# Fitting a two-helix minibinder to GrpE

A binding site that mixes oily and polar groups poses a problem of balance. Covering hydrocarbon releases water and favors association, but covering a hydroxyl or a backbone carbonyl can cost a hydrogen bond unless the binder replaces it. The site on the protein GrpE from Legionellales was of this kind: a mostly helical surface where leucines and phenylalanines lay among serines, threonines and a few charged residues.

The target sequence: MQDEKPKDWKKIIEEAEQEASETSDSTEGLPQDTIASHPEYIELNNKLDTANQTADEHKEKAARAYAELENVRRRAERDVANAHRYGQDKLINSLLPVLDSLEQAISLAESNSAMAEGLALTLKLFLDTLTKFEVQEINPEGQMFNPEEHEAMSMQVLPDAKPNSVVTVFQKGYRLAGRVIRPARVIVAKNA

The starting binder, 64 residues long: SKPEEIAKEIQELAKEILKIIEEIIKMQKKGDKKNKKKMKKLLKKLRKLVRKLLKALKELAKAA

The predicted pose of the binder on its target:
Amino acid sequence: MQDEKPKDWKKIIEEAEQEASETSDSTEGLPQDTIASHPEYIELNNKLDTANQTADEHKEKAARAYAELENVRRRAERDVANAHRYGQDKLINSLLPVLDSLEQAISLAESNSAMAEGLALTLKLFLDTLTKFEVQEINPEGQMFNPEEHEAMSMQVLPDAKPNSVVTVFQKGYRLAGRVIRPARVIVAKNA
Amino acid sequence: SKPEEIAKEIQELAKEILKIIEEIIKMQKKGDKKNKKKMKKLLKKLRKLVRKLLKALKELAKAA
């Protein structure tokens, strides 16, 4: 019998039958030749698999605990910052009419007069101080219109201006700590 | 509390400042040049109140 590698359907059927016969072999008869079937090796390998699975479970649990701790920390930091910001928001919003009125007084003053210079210095002192409280003005003249920070009052056809650029700032906007508390009210260039 | 008292002072100062600015604007619209002396007094008071308000803001930041 020289054919050790049959290659037809009969061989395939024989291999299936031979595999069924081989899976019924006795483990008591072959302890030294079949280390993978030895009871102590199987037990040790099962303990290894269990230990590895337990390690993976602990690793996953630790990762979830760390992620949850990070989420709780971030939320707590946000909650503290929001509480401080809410109090500052009300106060800063109550000051915006002062800034608007200063701007109006400056616009009515004669250019380069002592009154205009005094009002401008007062406004500058105000804005410089508010910058320390993370208040920034939004004064976008000559910039592109940004609906997140600007409110268009009207659009004008200006052939020499870039379309959607801010031509005039009617009322300055303000942001507090990066958040817009009042948009700038602007006139936007329109393409003809 | 102390921060709330400072915040209330700031709001009252803001009201006073607005009244002064409104008076300045009214005088500007009239174009009344003979009131130069009154205008100088209003500007001086305005700057004084603004500095006082800004000082109170700095105190509030330290108290909070």
């Amino acid at each position: 019998m020289q054919d050790e590698k049959p290659k037809d359907w009969k061989k395939i059927i024989e291999e299936a039958e031979q595999e069924a016969s081989e899976t019924s072999d006795s483990t008591e008869g072959l302890p030294q030749d079949t280390i993978a079937s030895h009871p102590e090796y199987i037990e040790l390998n099962n303990k290894l698999d269990t230990a590895n699975q337990t390690a993976d479970e602990h690793k996953e649990k630790a990762a979830r605990a760390y992620a949850e701790l990070e989420n709780v920390r971030r939320r707590a930091e946000r909650d503290v910052a929001n509480a401080h910001r809410y109090g500052q928001d009300k106060l800063i919003n109550s000051l915006l009419p002062v800034l608007d009125s200063l701007e109006q007084a400056i616009s009515l003053a004669e250019s380069n007069s002592a009154m205009a210079e005094g009002l401008a210095l007062t406004l500058k002192l105000f804005l410089d101080t508010l910058t320390k409280f993370e208040v920034q003005e939004i004064n976008p003249e000559g910039q592109m219109f940004n609906p997140e920070e600007h409110e268009a009052m009207s659009m004008q056809v200006l052939p020499d201006a870039k379309p959607n650029s801010v031509v005039t700032v009617f009322q300055k906007g303000y942001r507090l700590a990066g958040r817009v508390i009042r948009p700038a009210r602007v006139i936007v260039a329109k393409n003809a | 509390s102390k921060p709330e008292e400072i915040a209330k002072e700031i709001q009252e100062l803001a009201k006073e400042i607005l009244k002064i600015i409104e008076e300045i604007i009214k005088m500007q619209k009239k174009g009344d040049k003979k009131n130069k002396k009154k205008m100088k007094k209003l500007l001086k008071k305005l700057r004084k109140l603004v500095r006082k308000l800004l000082k109170a803001l700095k105190e509030l930041a330290k108290a909070a």

All structures and binding effects described here were predicted by a model, and none is an experimental finding.

The binder laid its first helix along target residues from Leu91 to Met115, and its second along those from Met115 to Phe133, also reaching Leu95. Each trial combined two edits to the binder and was compared with the working design, the best so far, which at first was the starting sequence.

## 1. I21M and L54I

The predicted binding outcome for I21M with L54I was a wash against the working design. In the binder's first helix, Met21 covered target Ser101 and Leu102 as isoleucine had. In the second, Ile54 kept target Leu125 but lost Phe126 and Thr129, perhaps because isoleucine branches closer to the backbone than leucine. Neighbors also shifted: binder Ile17 gained target Val98, while binder Ile25 traded Ala105 and Leu108 for Ser101. These changes may have offset one another. Neither edit was kept.

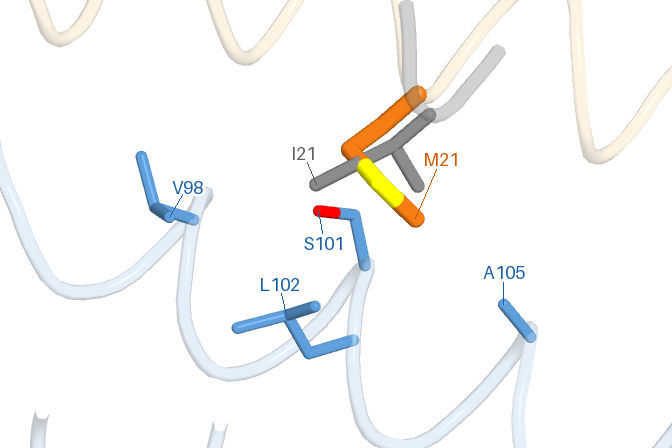
I21M beside target Val98, Ser101, Leu102 and Ala105, with the old side chain gray, the new one orange and target residues blue. Throughout, dashed lines are the polar contacts of just the one model drawn; the text counts only contacts that most of the models share.

## 2. I25M and A61G

The I25M/A61G variant behaved in the model as a binder roughly equivalent to the working design. Met25, in the first helix, retained isoleucine's contacts with target Gln104, Ala105 and Leu108. Near the end of the second helix, Gly61 only grazed target Phe133, on which alanine's methyl group had rested. Glycine also tends to loosen helices, so a cost there could have hidden a benefit at position 25. Both edits were set aside.

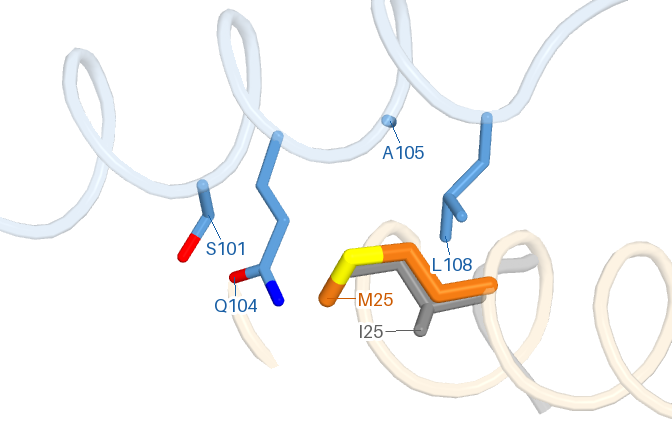
I25M with target Ser101, Gln104, Ala105 and Leu108.

## 3. I25M and L54N

Within the binder, the I25M and L54N changes greatly decreased predicted affinity. Leu54 had lain against target Leu125, Phe126 and Thr129. Asparagine offers less hydrocarbon, and its amide pays for burial only if it finds hydrogen-bond partners. The model could not place this variant with confidence, so neither that possibility nor the fit of Met25 could be examined. The working design stood.

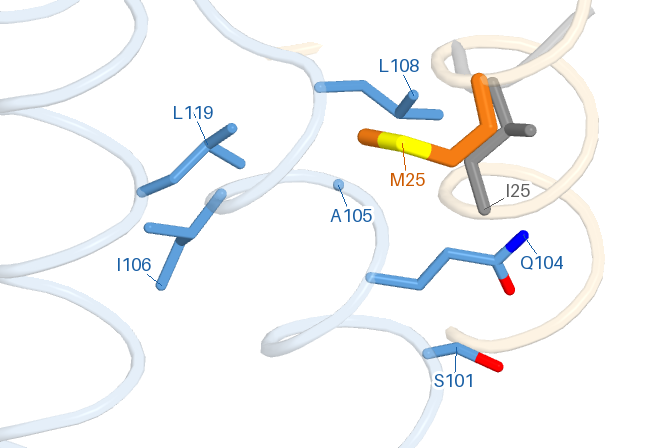
I25M, with the variant laid onto the earlier design's pose, near target Ser101, Gln104, Ala105 and Leu108.

## 4. I21V and R47K

The binder with I21V and R47K was predicted to underperform the working design, and its placement was uncertain. Valine is one carbon smaller than isoleucine and may have left a gap over target Ser101 and Leu102. Lysine preserved the charge of Arg47, a second-helix residue that had only brushed target Gly118 and Thr122. Even conservative edits could evidently be costly together, and these were dropped.

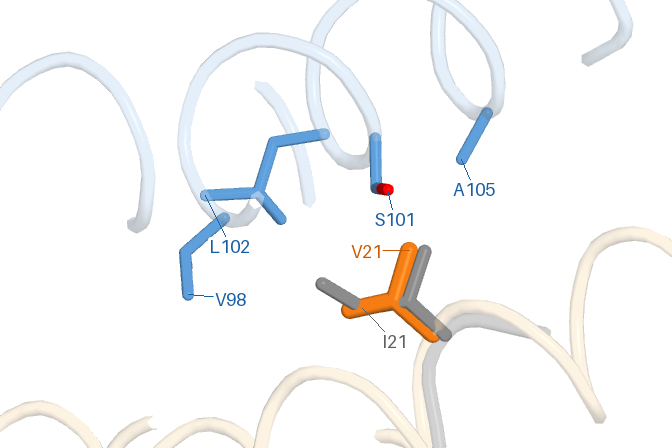
I21V with target Val98, Ser101, Leu102 and Ala105.

## 5. I21V and Q28W

For the I21V/Q28W variant, the modelled interface bound far worse, with no dependable arrangement of the chains. Gln28, late in the binder's first helix, had hydrogen-bonded to the backbone of target Ala105 while lying against Leu108 and Met115. Tryptophan's rigid rings might have been unable to reproduce that geometry, and Val21 again reduced the bulk available to cover target Leu102. The pair was discarded.

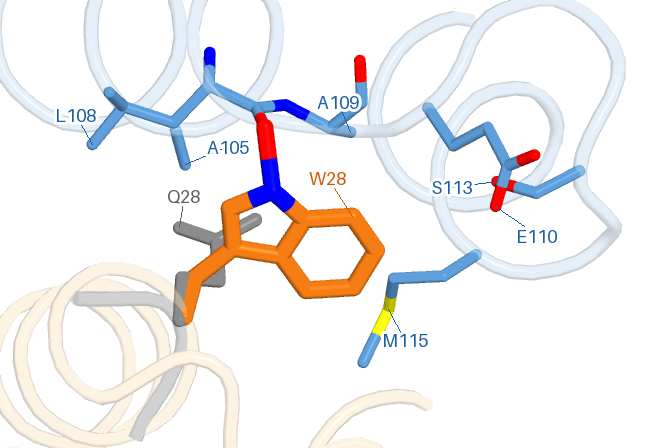
Q28W among target Ala105, Leu108, Ala109, Glu110 and Met115.

## 6. R47K and L54I

With R47K and L54I, binding to the target dropped, according to the model. Binder Lys47 skimmed target Thr122 and no longer reached Gly118. Ile54 held Leu125 and Thr129 but, as in trial 1, missed Phe126. Losing that aromatic neighbor may have mattered, although the earlier Ile54 variant had broken even and both Lys47 variants had fallen behind. Neither edit advanced.

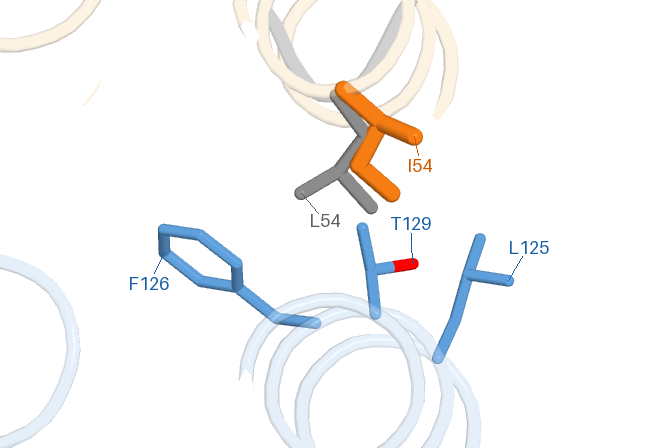
L54I with target Leu125, Phe126 and Thr129.

## 7. L53T and L54R

The computed outcome for L53T with L54R was a loss in binding. In the second helix, Leu53 had bridged target Leu95 and Phe126, whereas the shorter, more polar threonine reached only Phe126. Arg54 lay along target Leu125 and Thr129 and hydrogen-bonded to the latter, but gave up Phe126. That bond and some new packing elsewhere apparently did not repay the lost hydrophobic cover, so the working design was unchanged.

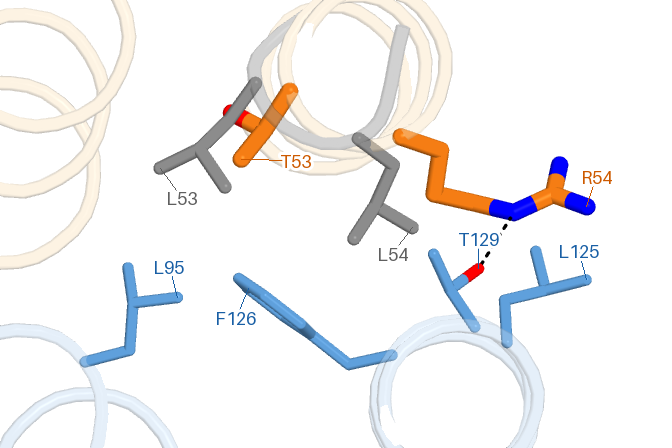
L53T and L54R with target Leu95, Leu125, Phe126 and Thr129.

## 8. R47D and R51Q

The R47D/R51Q variant behaved as a severely compromised binder in the prediction, and no trustworthy complex emerged. The two arginines, one turn apart on the second helix, had made only glancing contact: Arg47 with target Gly118 and Thr122, and Arg51 with Leu125. Such contacts did not explain so large a loss. Removing positive charge may have weakened attraction to the acidic target as a whole. Both arginines were retained.

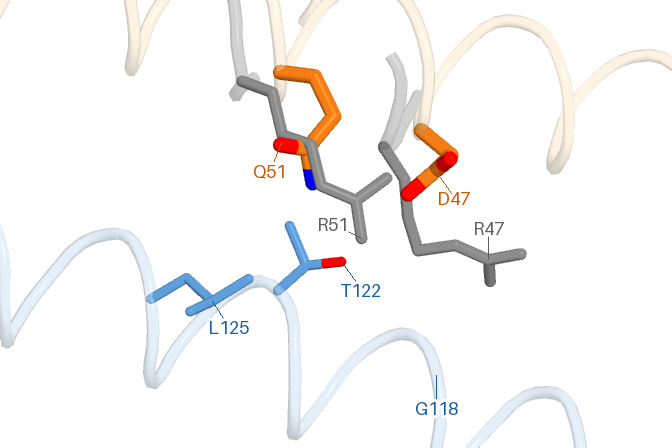
R47D and R51Q with target Gly118, Thr122 and Leu125.

## 9. K58R and A61I

The K58R and A61I changes sharply decreased the binder's expected affinity and left its position unresolved. Lys58, in the second helix, had sat near the like charge of target Lys132, and arginine would not relieve that repulsion. At position 61, a bulky isoleucine may have crowded target Phe133, which alanine already reached. Neither was adopted.

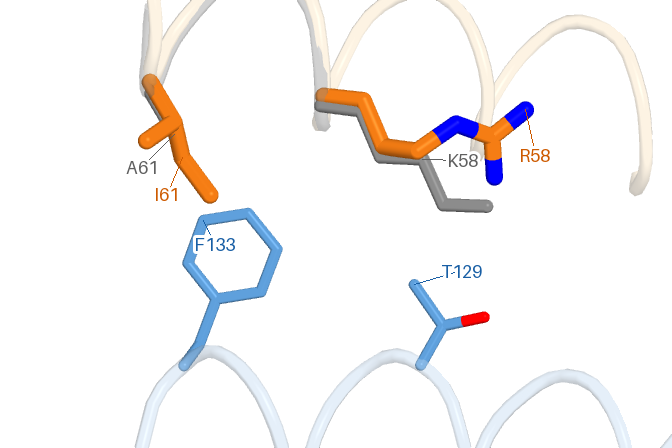
K58R and A61I with target Thr129 and Phe133.

## 10. L43M and V50Q

The binder with L43M and V50Q was predicted to fall far short of the working design. On the second helix, Leu43 had contacted target Met115 and Leu119, and Val50 had contacted Thr122 and Phe126. Methionine preserved hydrophobicity, while glutamine brought a longer, polar group to a compact oily spot. That made V50Q the likelier culprit, but without a reliable structure this remained an inference. Both edits were rejected.

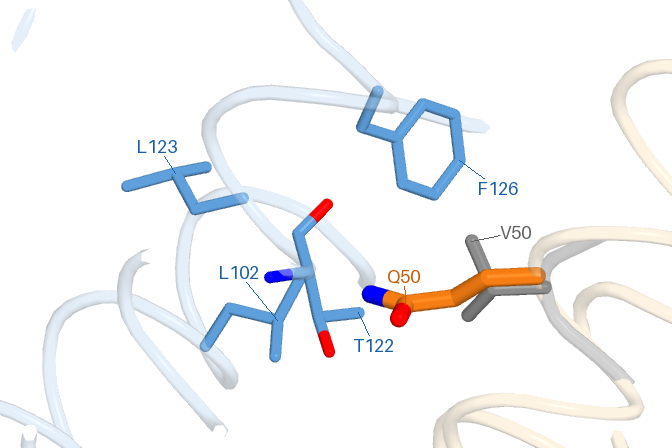
V50Q, with the variant superimposed on the earlier design's pose, near target Leu102, Thr122, Leu123 and Phe126.

## 11. L43K and L54F

For the L43K/L54F variant, the computed interface bound much worse, and the docking was doubtful. Lys43 put a charge where leucine had met target Met115 and Leu119, neither of which could neutralize it. Phe54 remained hydrophobic, but its broad ring may have fitted poorly among target Leu125, Phe126 and Thr129. The working design kept both leucines.

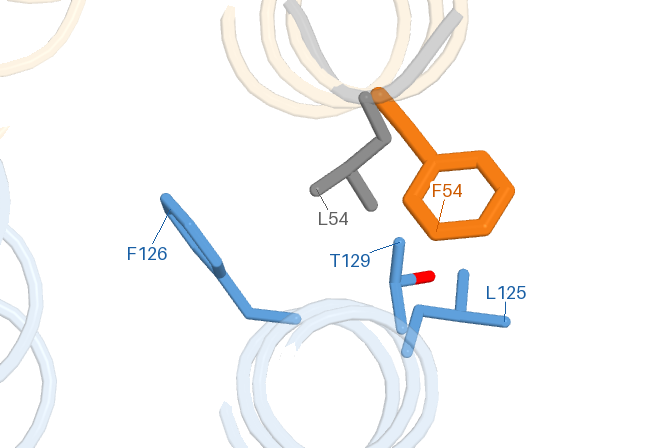
L54F, with the variant overlaid on the earlier design's pose, near target Leu125, Phe126 and Thr129.

## 12. L54M and L57K

With L54M and L57K, modelled binding dropped steeply, and no convincing pose was found. Methionine was a fairly mild replacement for binder Leu54. One turn further along, Leu57 had rested on target Phe133, and lysine there may have forced a charge into hydrophobic surroundings that offered little in place of water. The pair went no further.

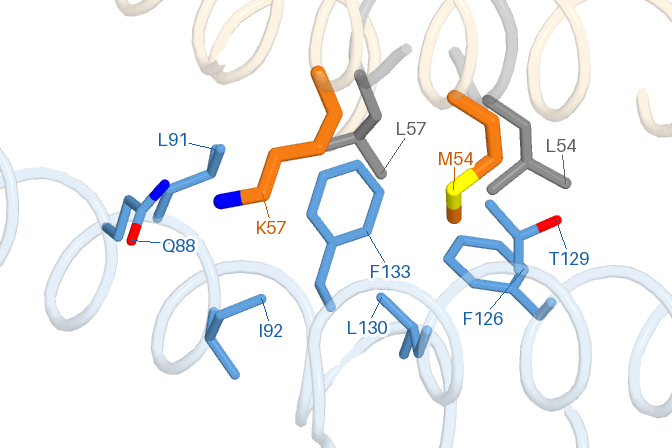
L54M and L57K with target Leu91, Phe126, Thr129, Leu130 and Phe133.

## 13. Q28G and A61L

The predicted outcome for Q28G with A61L was a large loss in binding, with the binder's location in doubt. Glycine removed the side chain that had bonded to target Ala105 and covered Leu108 and Met115. Leucine, like isoleucine in trial 9, added bulk at position 61 opposite target Phe133. Opposite ends of the interface could thus have suffered at once. Neither edit was carried forward.

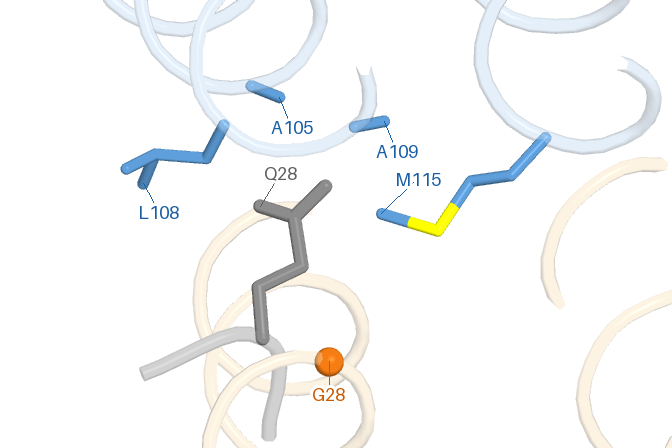
Q28G with target Ala105, Leu108, Ala109 and Met115.

## 14. I10N and L46W

The I10N/L46W variant was modelled as a badly compromised binder whose orientation could not be trusted. Ile10, early in the first helix, had covered target Leu91, a job for which asparagine is poorly suited. Leu46, in the second helix, had only lightly met target Leu102 and Leu119, but light contact need not mean room for a tryptophan. Both edits were abandoned.

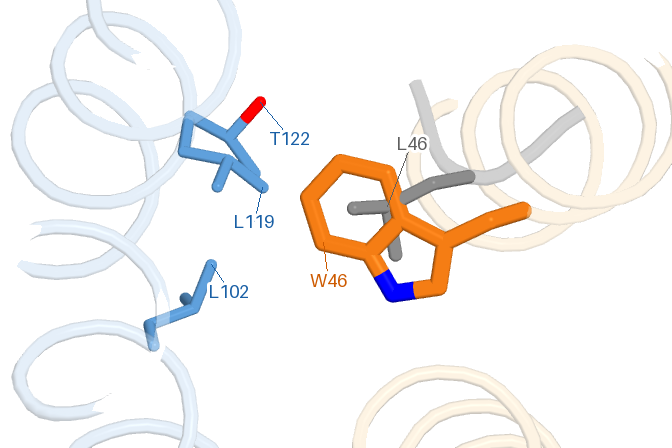
L46W with target Leu102, Leu119 and Thr122.

## 15. I10L and K58H

The I10L and K58H changes decreased the binder's predicted affinity. Leucine kept position 10 hydrophobic opposite target Leu91, and the mostly neutral histidine should have eased repulsion from target Lys132. With no well-defined complex, the loss went unexplained, though isoleucine's shape or lysine's length and charge may have been useful. The working design stayed as it was.

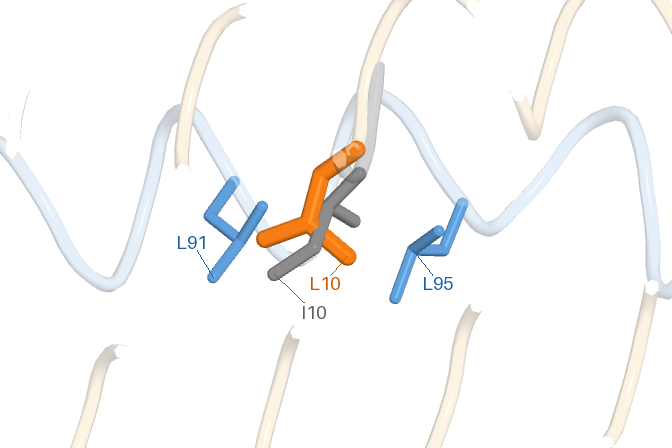
I10L with target Leu91 and Leu95.

## 16. L18Y and V50L

The binder with L18Y and V50L was expected to underperform the working design by a wide margin, and the model settled on no clear fit. First-helix Leu18 had nestled against target Pro97 and Val98, and second-helix Val50 against Thr122 and Phe126. Both replacements were larger, so they may have propped the helices away from the target. Neither was kept.

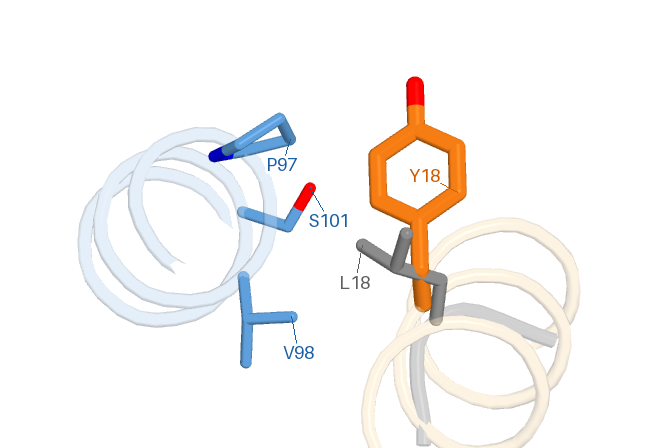
L18Y with target Pro97, Val98 and Ser101.

## 17. I25M and A64Q

For the I25M/A64Q variant, the interface was predicted to bind far better. Met25 again covered target Gln104, Ala105 and Leu108, while Gln64, at the binder's C-terminus, had no persistent target contact, just as alanine had none. Elsewhere, binder Ile24 gained target Met115, Gln28 exchanged Met115 for Ala109, and Leu43 gained Gly118.

Flexible methionine may have let its neighbors settle, but these modest shifts did not account for the size of the gain. Since I25M had also appeared in a tie and a large loss, it could not take the credit alone. Both edits entered the working design.

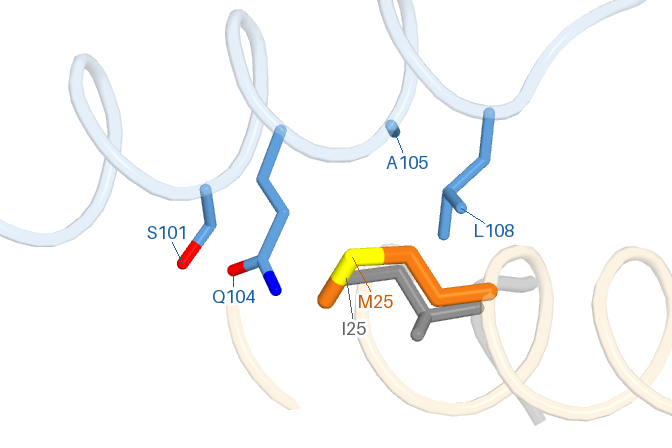
I25M against target Ser101, Gln104, Ala105 and Leu108.

## 18. A14R and L54N

With A14R and L54N added, binding rose above that of the new working design, according to the model. In the first helix, Ala14 had hardly reached target Leu95 and Val98. The longer Arg14 lay against Ser94 and Leu95, and nearby binder Gln11 gained a hydrogen bond to Ser94. Asn54 kept leucine's contacts with target Phe126 and Thr129 and formed hydrogen bonds to Thr129 and the backbone of Leu125. Binder Leu57 also gained Leu95, while Gln28 lost Ala109.

Here the asparagine's amide had partners, which plausibly paid for its burial. Yet this variant differed from the heavy loser of trial 3 only by A14R and A64Q, so the value of Asn54 could not be judged apart from its background. Both edits were kept.

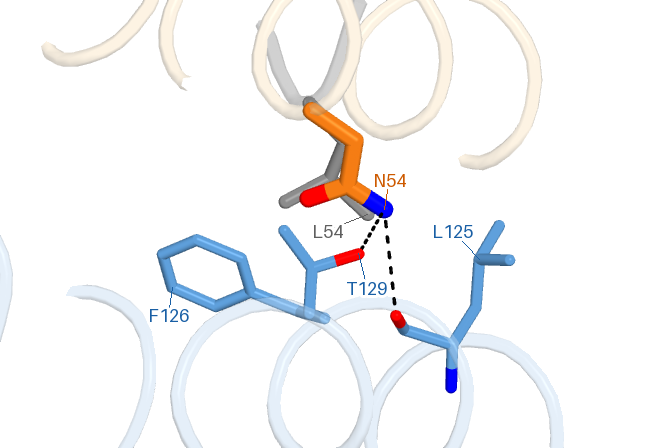
L54N with target Leu125, Phe126 and Thr129.

## What this target wants from a binder

The best design overall carried A14R, I25M, L54N and A64Q: SKPEEIAKEIQELRKEILKIIEEIMKMQKKGDKKNKKKMKKLLKKLRKLVRKLNKALKELAKAQ

It was predicted to bind far better than the starting sequence, through a confidently modelled interface. In that complex, binder Gln64 rested on target His84, and binder Lys33 formed a salt bridge with target Glu110.

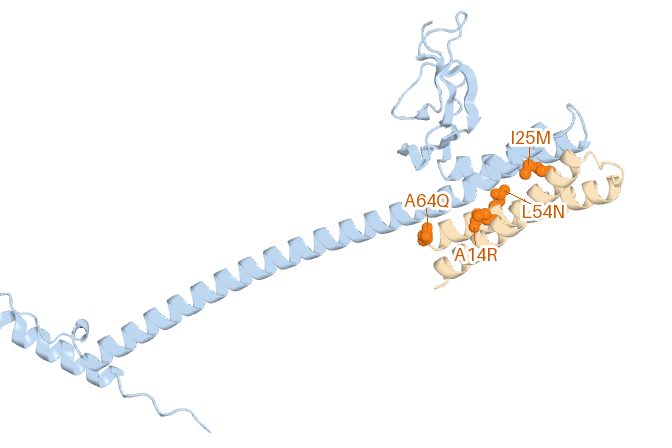
The whole final complex, with the target pale blue, the binder pale orange and side chains that differ from the start shown as orange spheres.

The predictions favored an aliphatic core on both binder helices. On the first, Ile10 covered target Leu91, Ile17 and Leu18 covered Val98, Ile21 covered Leu102, and Met25 covered Ala105 and Leu108. On the second, Met39 and Leu43 met target Met115, Val50 and Leu53 met Phe126, and Leu57 and the small Ala61 met Phe133.

The favored polar side chains had specific partners: binder Gln11 with target Ser94, Gln28 with the Ala105 backbone and, in the final background, Asn54 with Thr129 and the Leu125 backbone. The best design also laid the long Arg14 across target Ser94 and Leu95, ended in Gln64, and retained Arg47 and Arg51 at the edge of the interface.

The predictions disfavored variants that put charged or polar groups at binder positions 10, 43, 50, 53 or 57, added bulk at 18, 46, 50 or 61, shortened Ile21, replaced Gln28 or stripped away peripheral positive charge. Because every edit came with a partner, these were tendencies, and an edit that appeared in a losing pair could still belong in a design predicted to bind better.